Biochemist: The target is a bacterial crAss001_48 related protein, or possibly one domain of it: MFAGRLHIGHLLPHQQRIVGEKVQLDDKVDKLSRFLGGEFFRSLESGEQERLTAQLGAMREYQQILAERIAAF

The starting minibinder is: DDRPSLEDIREALEEVVRRMEEGEDPEDVYEEVIELLSKFPDDELLEEIDDVLEFLSDFDDTFTAEGDIRIIRKMIEALDEMEDS

Structural biologist: Every structure and binding effect here is computed rather than measured.

Biochemist: Is the binder variant D8E+F59D+F63L+K74A expected to keep, gain or lose binding?

Structural biologist: Likely to lose a great deal. Binder F59 rests against target K28, L32 and M59, F63 against target L44, E48 and L52, and K74 against target F40 and S43. The variant has no reliable pose, but a charge at 59 probably suits that largely nonpolar patch poorly.

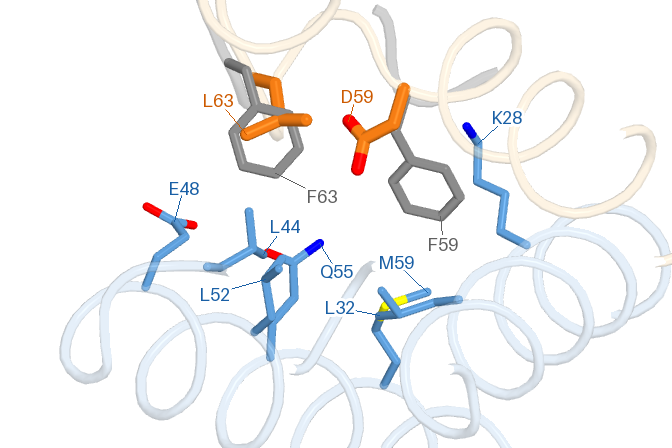
F59D+F63L overlaid on the earlier pose, with old side chains gray, new ones orange, and target residues, including L32, L44 and M59, blue. Throughout, dashed lines are the polar contacts of just the one model drawn; only those that persist from model to model count as bonds in the text.

Biochemist: Briefly: E48R+I49L+D58F+F59K and binding?

Structural biologist: Predicted to impair it severely. Binder E48 originally hydrogen-bonds to the backbone of target E39 and F40, and D58 pairs with target K28 and K31. The new contacts are uncertain, though F59K may put a positive charge beside target K28.

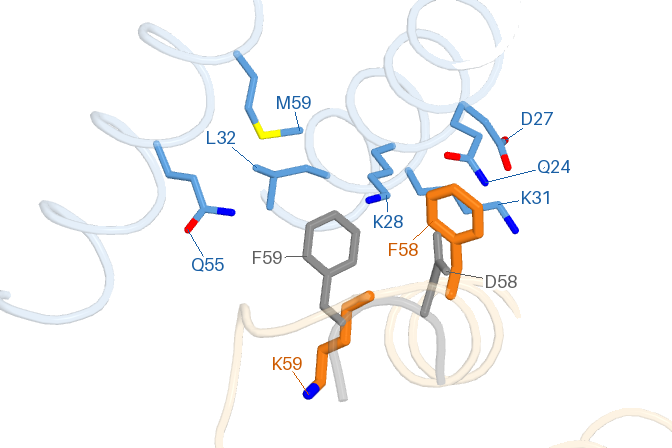
D58F+F59K beside target D27, K28, K31 and M59.

Biochemist: What is the expected affinity change for E48D+E54Q+M75W+A78Q?

Structural biologist: A large decrease, with no trustworthy placement. E54Q removes the charge that pairs with target R34. Binder M75 and A78 both touch target F40, so larger replacements may crowd that ring.

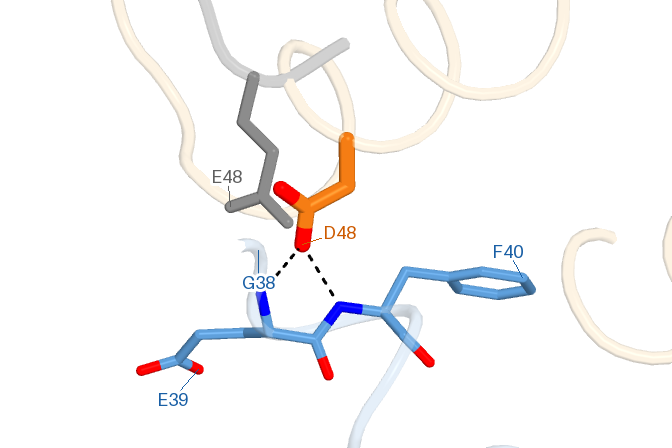
E48D beside target G38, E39 and F40.

Biochemist: With D8E+E48N+V52A+R70T, would you predict a stronger or weaker binder?

Structural biologist: Stronger in the model, so this becomes the working design. Binder N48 keeps contact with target F40 but gives up the backbone hydrogen bonds, and A52 meets target F35 and F40 as valine did. Binder A78 eases away from F40, while positions 8 and 70 make no lasting target contact. These contacts don't explain the gain.

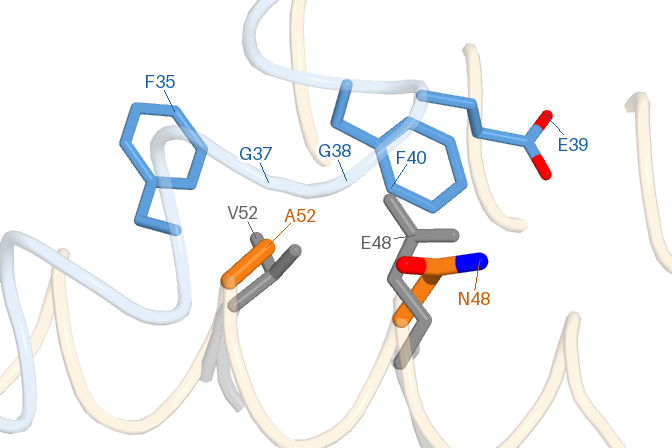
E48N+V52A near target F35, G38, E39 and F40.

Biochemist: What happens to binding with I49S+A52W+E54G+T62F?

Structural biologist: It likely goes far down, and no dependable pose emerges. Binder A52 sits against target F35 and F40, where tryptophan may not fit. The replacements also remove binder I49, which touches target F40, and the salt bridge from binder E54 to target R34.

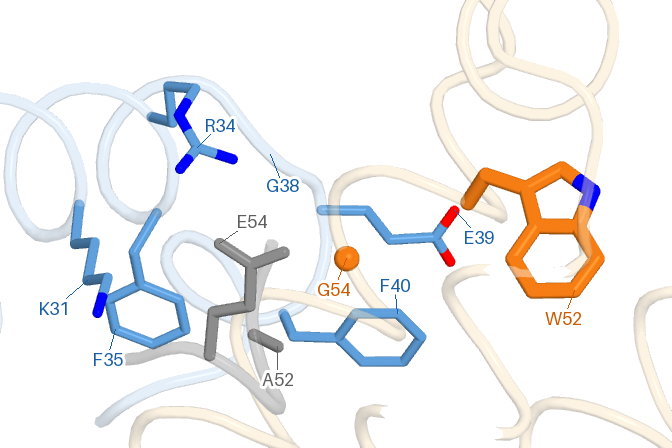
A52W+E54G overlaid on the earlier pose, near target R34, F35 and F40.

Biochemist: If V16I+R18E+Y30M+A52S were the only difference from the working design, would binding remain the same?

Structural biologist: No, it is predicted to decrease sharply. Binder S52 still meets target F35 and F40, and F63 gains target L52. A hydroxyl may be unwelcome against those rings, or the other replacements, which lack steady target contacts, may unsettle the binder's fold.

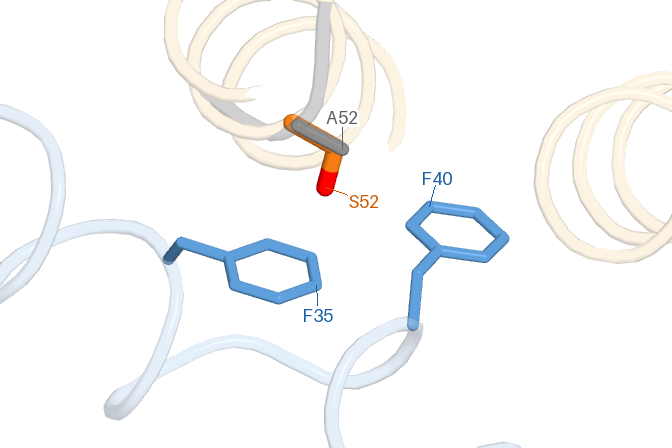
A52S against target F35 and F40.

Biochemist: Should N48V+I49L+E54W+A78V keep, gain or lose binding?

Structural biologist: It is expected to lose heavily. Binder N48 and I49 lie against target F40, with A78 at its edge, and E54 pairs with target R34. The variant cannot be placed reliably; reshaping the surroundings of F40 while removing that salt bridge may be too much.

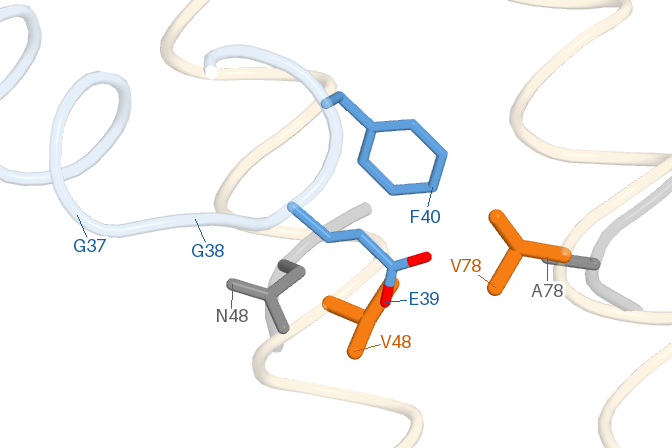
N48V+A78V overlaid on the earlier pose, near target G38, E39 and F40.

Biochemist: And A52E+F59Y+F63Y+I71V, for binding?

Structural biologist: Predicted to impair it greatly, leaving the pose uncertain. A52E would bring a charge against target F35 and F40, and the tyrosines add hydroxyls where phenylalanines meet target L32, M59 and L44. Burying polar groups without partners is a plausible cost.

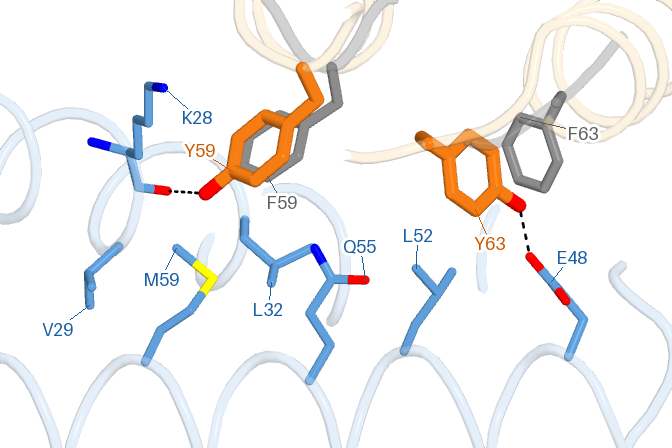
F59Y+F63Y near target L32, E48, L52 and M59.

Biochemist: What affinity change is expected for N48G+I49T+F55I+F59R?

Structural biologist: A steep decrease, without a credible modelled complex. Binder F55 covers target L32 and F35, next to the patch under binder F59. Both rings disappear, and arginine may be repelled by target K28.

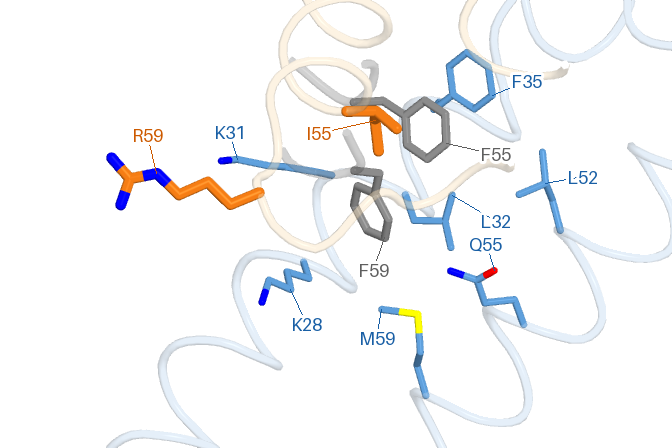
F55I+F59R near target K28, L32, F35 and M59.

Biochemist: Would E35A+L37A+D50Q+D58V make a stronger or weaker binder?

Structural biologist: Stronger, by prediction, and these replacements join the working design. Binder D58 forms salt bridges with target K28 and K31 but sits near the like charge of target D27. V58 instead leans on those lysines, and binder E54 gains contact with K31. Relieving repulsion while covering the lysines' hydrocarbon stems may help, though the other replacements, off the interface, could contribute.

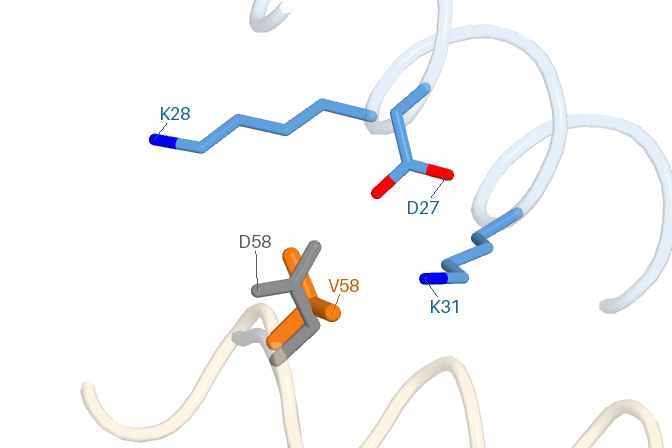
D58V beside target D27, K28 and K31.

Biochemist: What happens to binding in A52V+E54D+F55W+I71M?

Structural biologist: It likely drops a long way. The shorter binder D54 loses the salt bridge to target R34, and V58 loses target K28. Binder V52 and W55 retain their predecessors' partners, and M71 adds target F40. The lost bridge or the added bulk could be responsible.

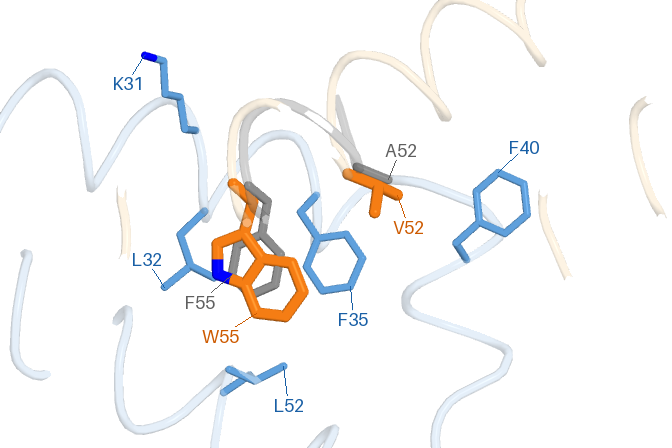
F55W+A52V against target L32, F35, F40 and L52.

Biochemist: Would binding remain the same with L45R+F63S+K74Y+A78R?

Structural biologist: No, the computed binding decreases greatly. Binder position 45 lets go of target F40, and position 63 of target L44 and E48. Binder Y74 keeps target F40 and S43, and R78 gains a salt bridge to target E39, which apparently cannot repay the lost nonpolar contact.

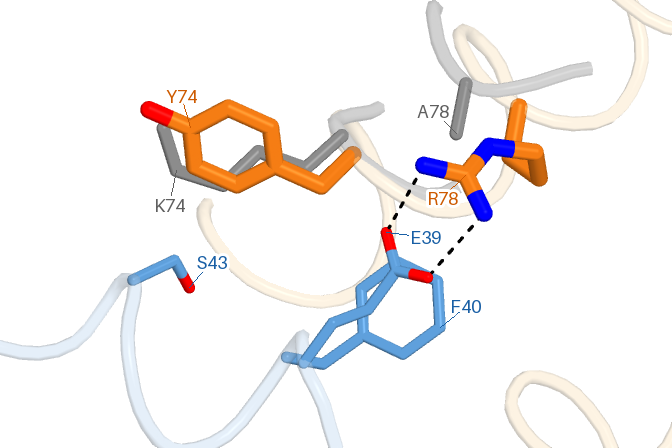
K74Y+A78R near target E39, F40 and S43.

Biochemist: Is N48Q+A52G+F59M+K74I expected to keep, gain or lose binding?

Structural biologist: Likely to lose substantially. Binder G52 only grazes target F35, methionine at 59 misses target L32, and F63 trades target L44 for L52. Binder I74 keeps the lysine's partners. New hydrogen bonds, from binder Q48 to the target E39 backbone and binder T62 to target Q55, seem not to offset the thinner packing.

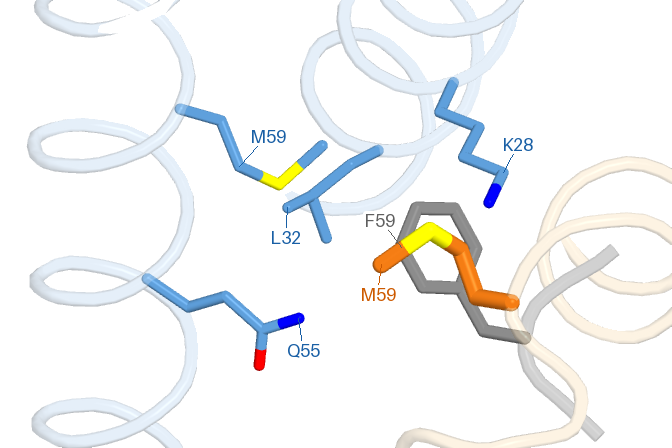
F59M near target K28, L32, Q55 and M59.

Biochemist: Briefly: L45Y+N48R+K74H+M75V and binding?

Structural biologist: Predicted to impair it badly. All the replaced residues touch target F40. No convincing pose remains, so I can only infer that the new shapes fit poorly around that ring.

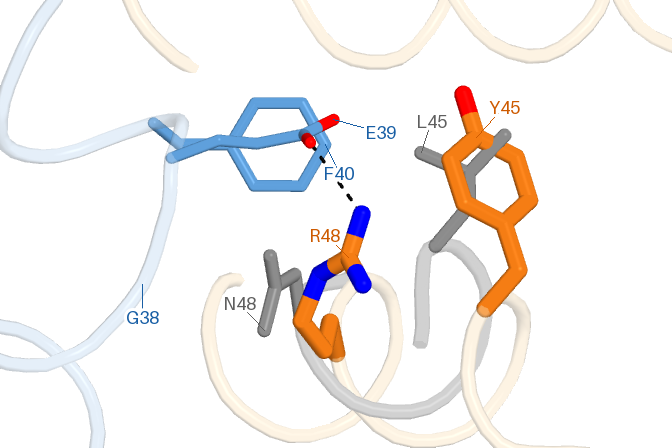
N48R+L45Y near target G38, E39 and F40.

Biochemist: How is affinity expected to change with N48V+F55I+F63K+I71V?

Structural biologist: A large predicted decrease, with the new contacts unresolved. F55I removes the ring lying on target L32, F35 and L52. F63K and I71V put a charge and a shorter side chain where the binder covers target L44, probably weakening that patch too.

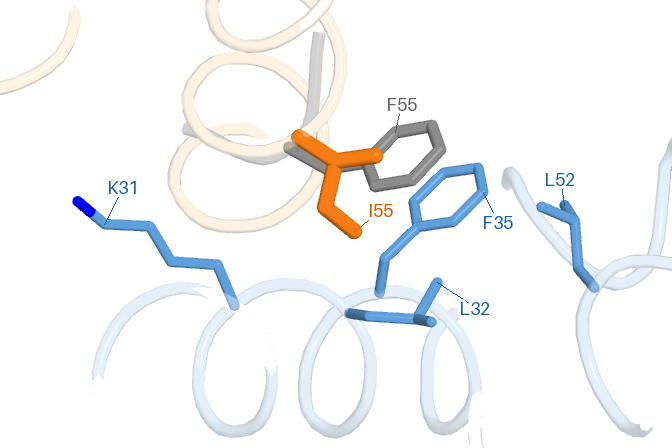
F55I overlaid on the earlier pose, near target L32, F35 and L52.

Biochemist: Would you call D51N+L56I+F59S+F63L a stronger or weaker binder?

Structural biologist: Weaker in the prediction, though not drastically. Binder S59 abandons target K28, L32 and M59. However, N51 still touches target R34, and L63 keeps target E48 while exchanging L44 for L52. Binder T62 gains a hydrogen bond to target Q55 and I71 reaches target F35, perhaps softening the loss.

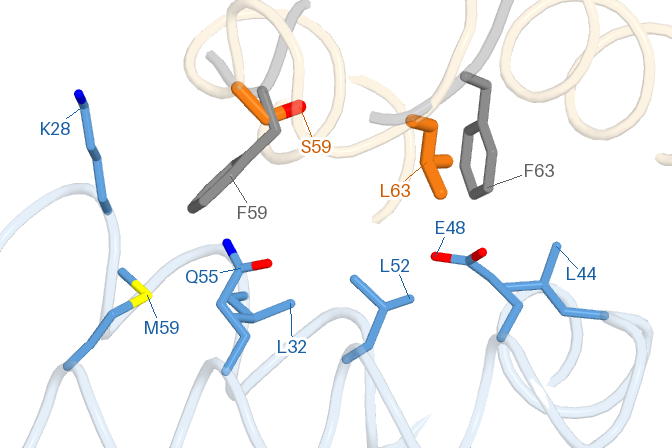
F63L+F59S near target L32, L44, L52 and M59.

Biochemist: What happens to binding with D51M+T62Y+I71Y+M75Y?

Structural biologist: It likely falls sharply, and the pose is unreliable. Binder D51, I71 and M75 contact target R34, L44 and F40 respectively, while T62 skims target E48 and L52. The tyrosines may be too bulky for these sites.

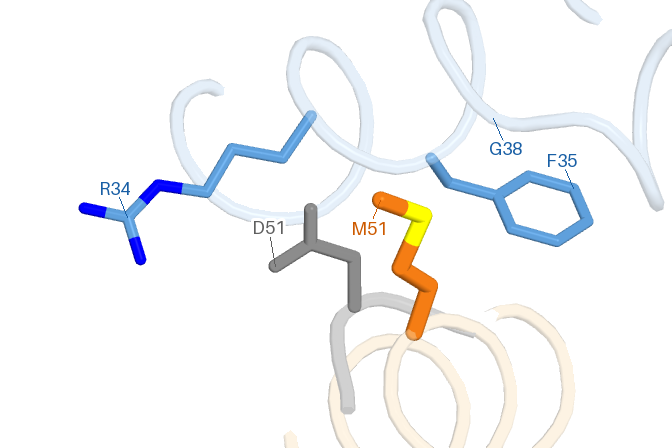
D51M beside target R34, F35 and G38.

Biochemist: If L45R+N48E+D51Y+F55Y were the only difference, would binding hold steady?

Structural biologist: No, it is modelled to decrease steeply. Binder R45 loses target F40, Y55 loses target L52, and F63 leaves target L44 and E48, although Y51 keeps target R34. The binder's new E48 hydrogen-bonds to the backbone of target E39 but approaches its negative charge. Lost packing and repulsion could both matter.

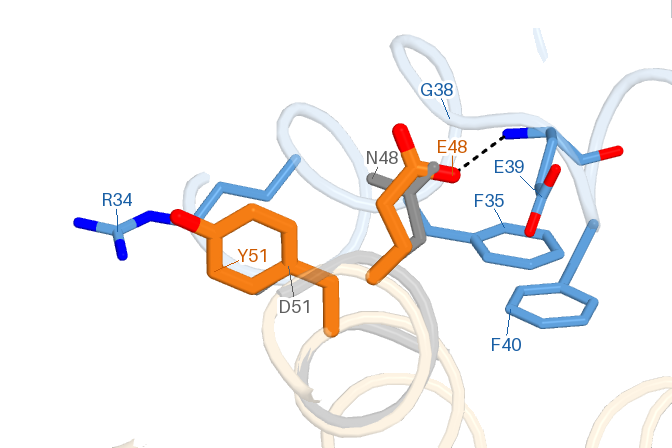
N48E+D51Y near target R34, E39 and F40.

Biochemist: Would you expect I49L+D51N+A52S+F55S to keep, gain or lose binding?

Structural biologist: Likely to lose much of it, with no well-defined complex. Binder A52 and F55 both cover target F35, and small polar serines would probably leave that hydrophobic surface poorly matched.

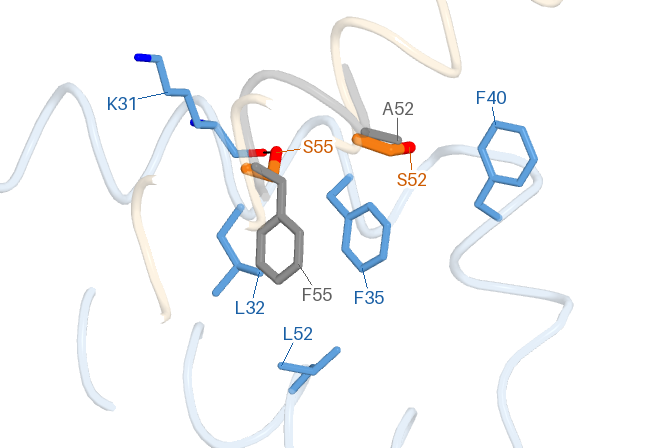
F55S+A52S near target L32, F35, F40 and L52.

Biochemist: Which design comes out best overall?

Structural biologist: The predictions favor the one carrying D8E+E48N+V52A+R70T and E35A+L37A+D50Q+D58V, whose interface is modelled with confidence: DDRPSLEEIREALEEVVRRMEEGEDPEDVYEEVIALASKFPDDELLENIQDALEFLSVFDDTFTAEGDITIIRKMIEALDEMEDS

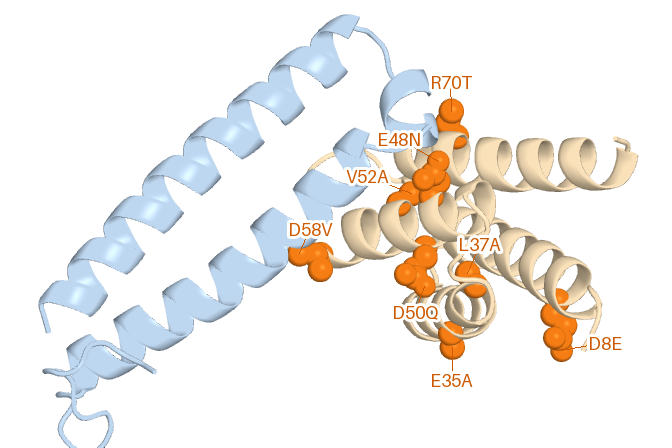
The whole final complex, with the target pale blue, the binder pale orange and side chains that differ from the start as orange spheres.

Biochemist: What does this target want from a binder?

Structural biologist: The predictions favor a closely fitted, mostly hydrophobic face, though replacements come in groups, so no single preference is isolated. Binder F55, F59 and F63 lay aromatic rings across target L32, F35, L44, L52 and M59, with binder I71 also on L44. Binder L45, I49, M75 and K74 surround target F40, along with a neutral N48 and a small, nonpolar A52.

At the charged edge, they favor binder E54 pairing with target R34, binder D51 alongside it, and valine at 58 against target K28 and K31. They disfavor designs that put charged or small polar residues in place of the phenylalanines, arginine at binder 45, bulk, polarity or glycine at 52, or larger side chains at 75 and 78. New salt bridges or hydrogen bonds are not predicted to rescue designs that give up the hydrophobic packing.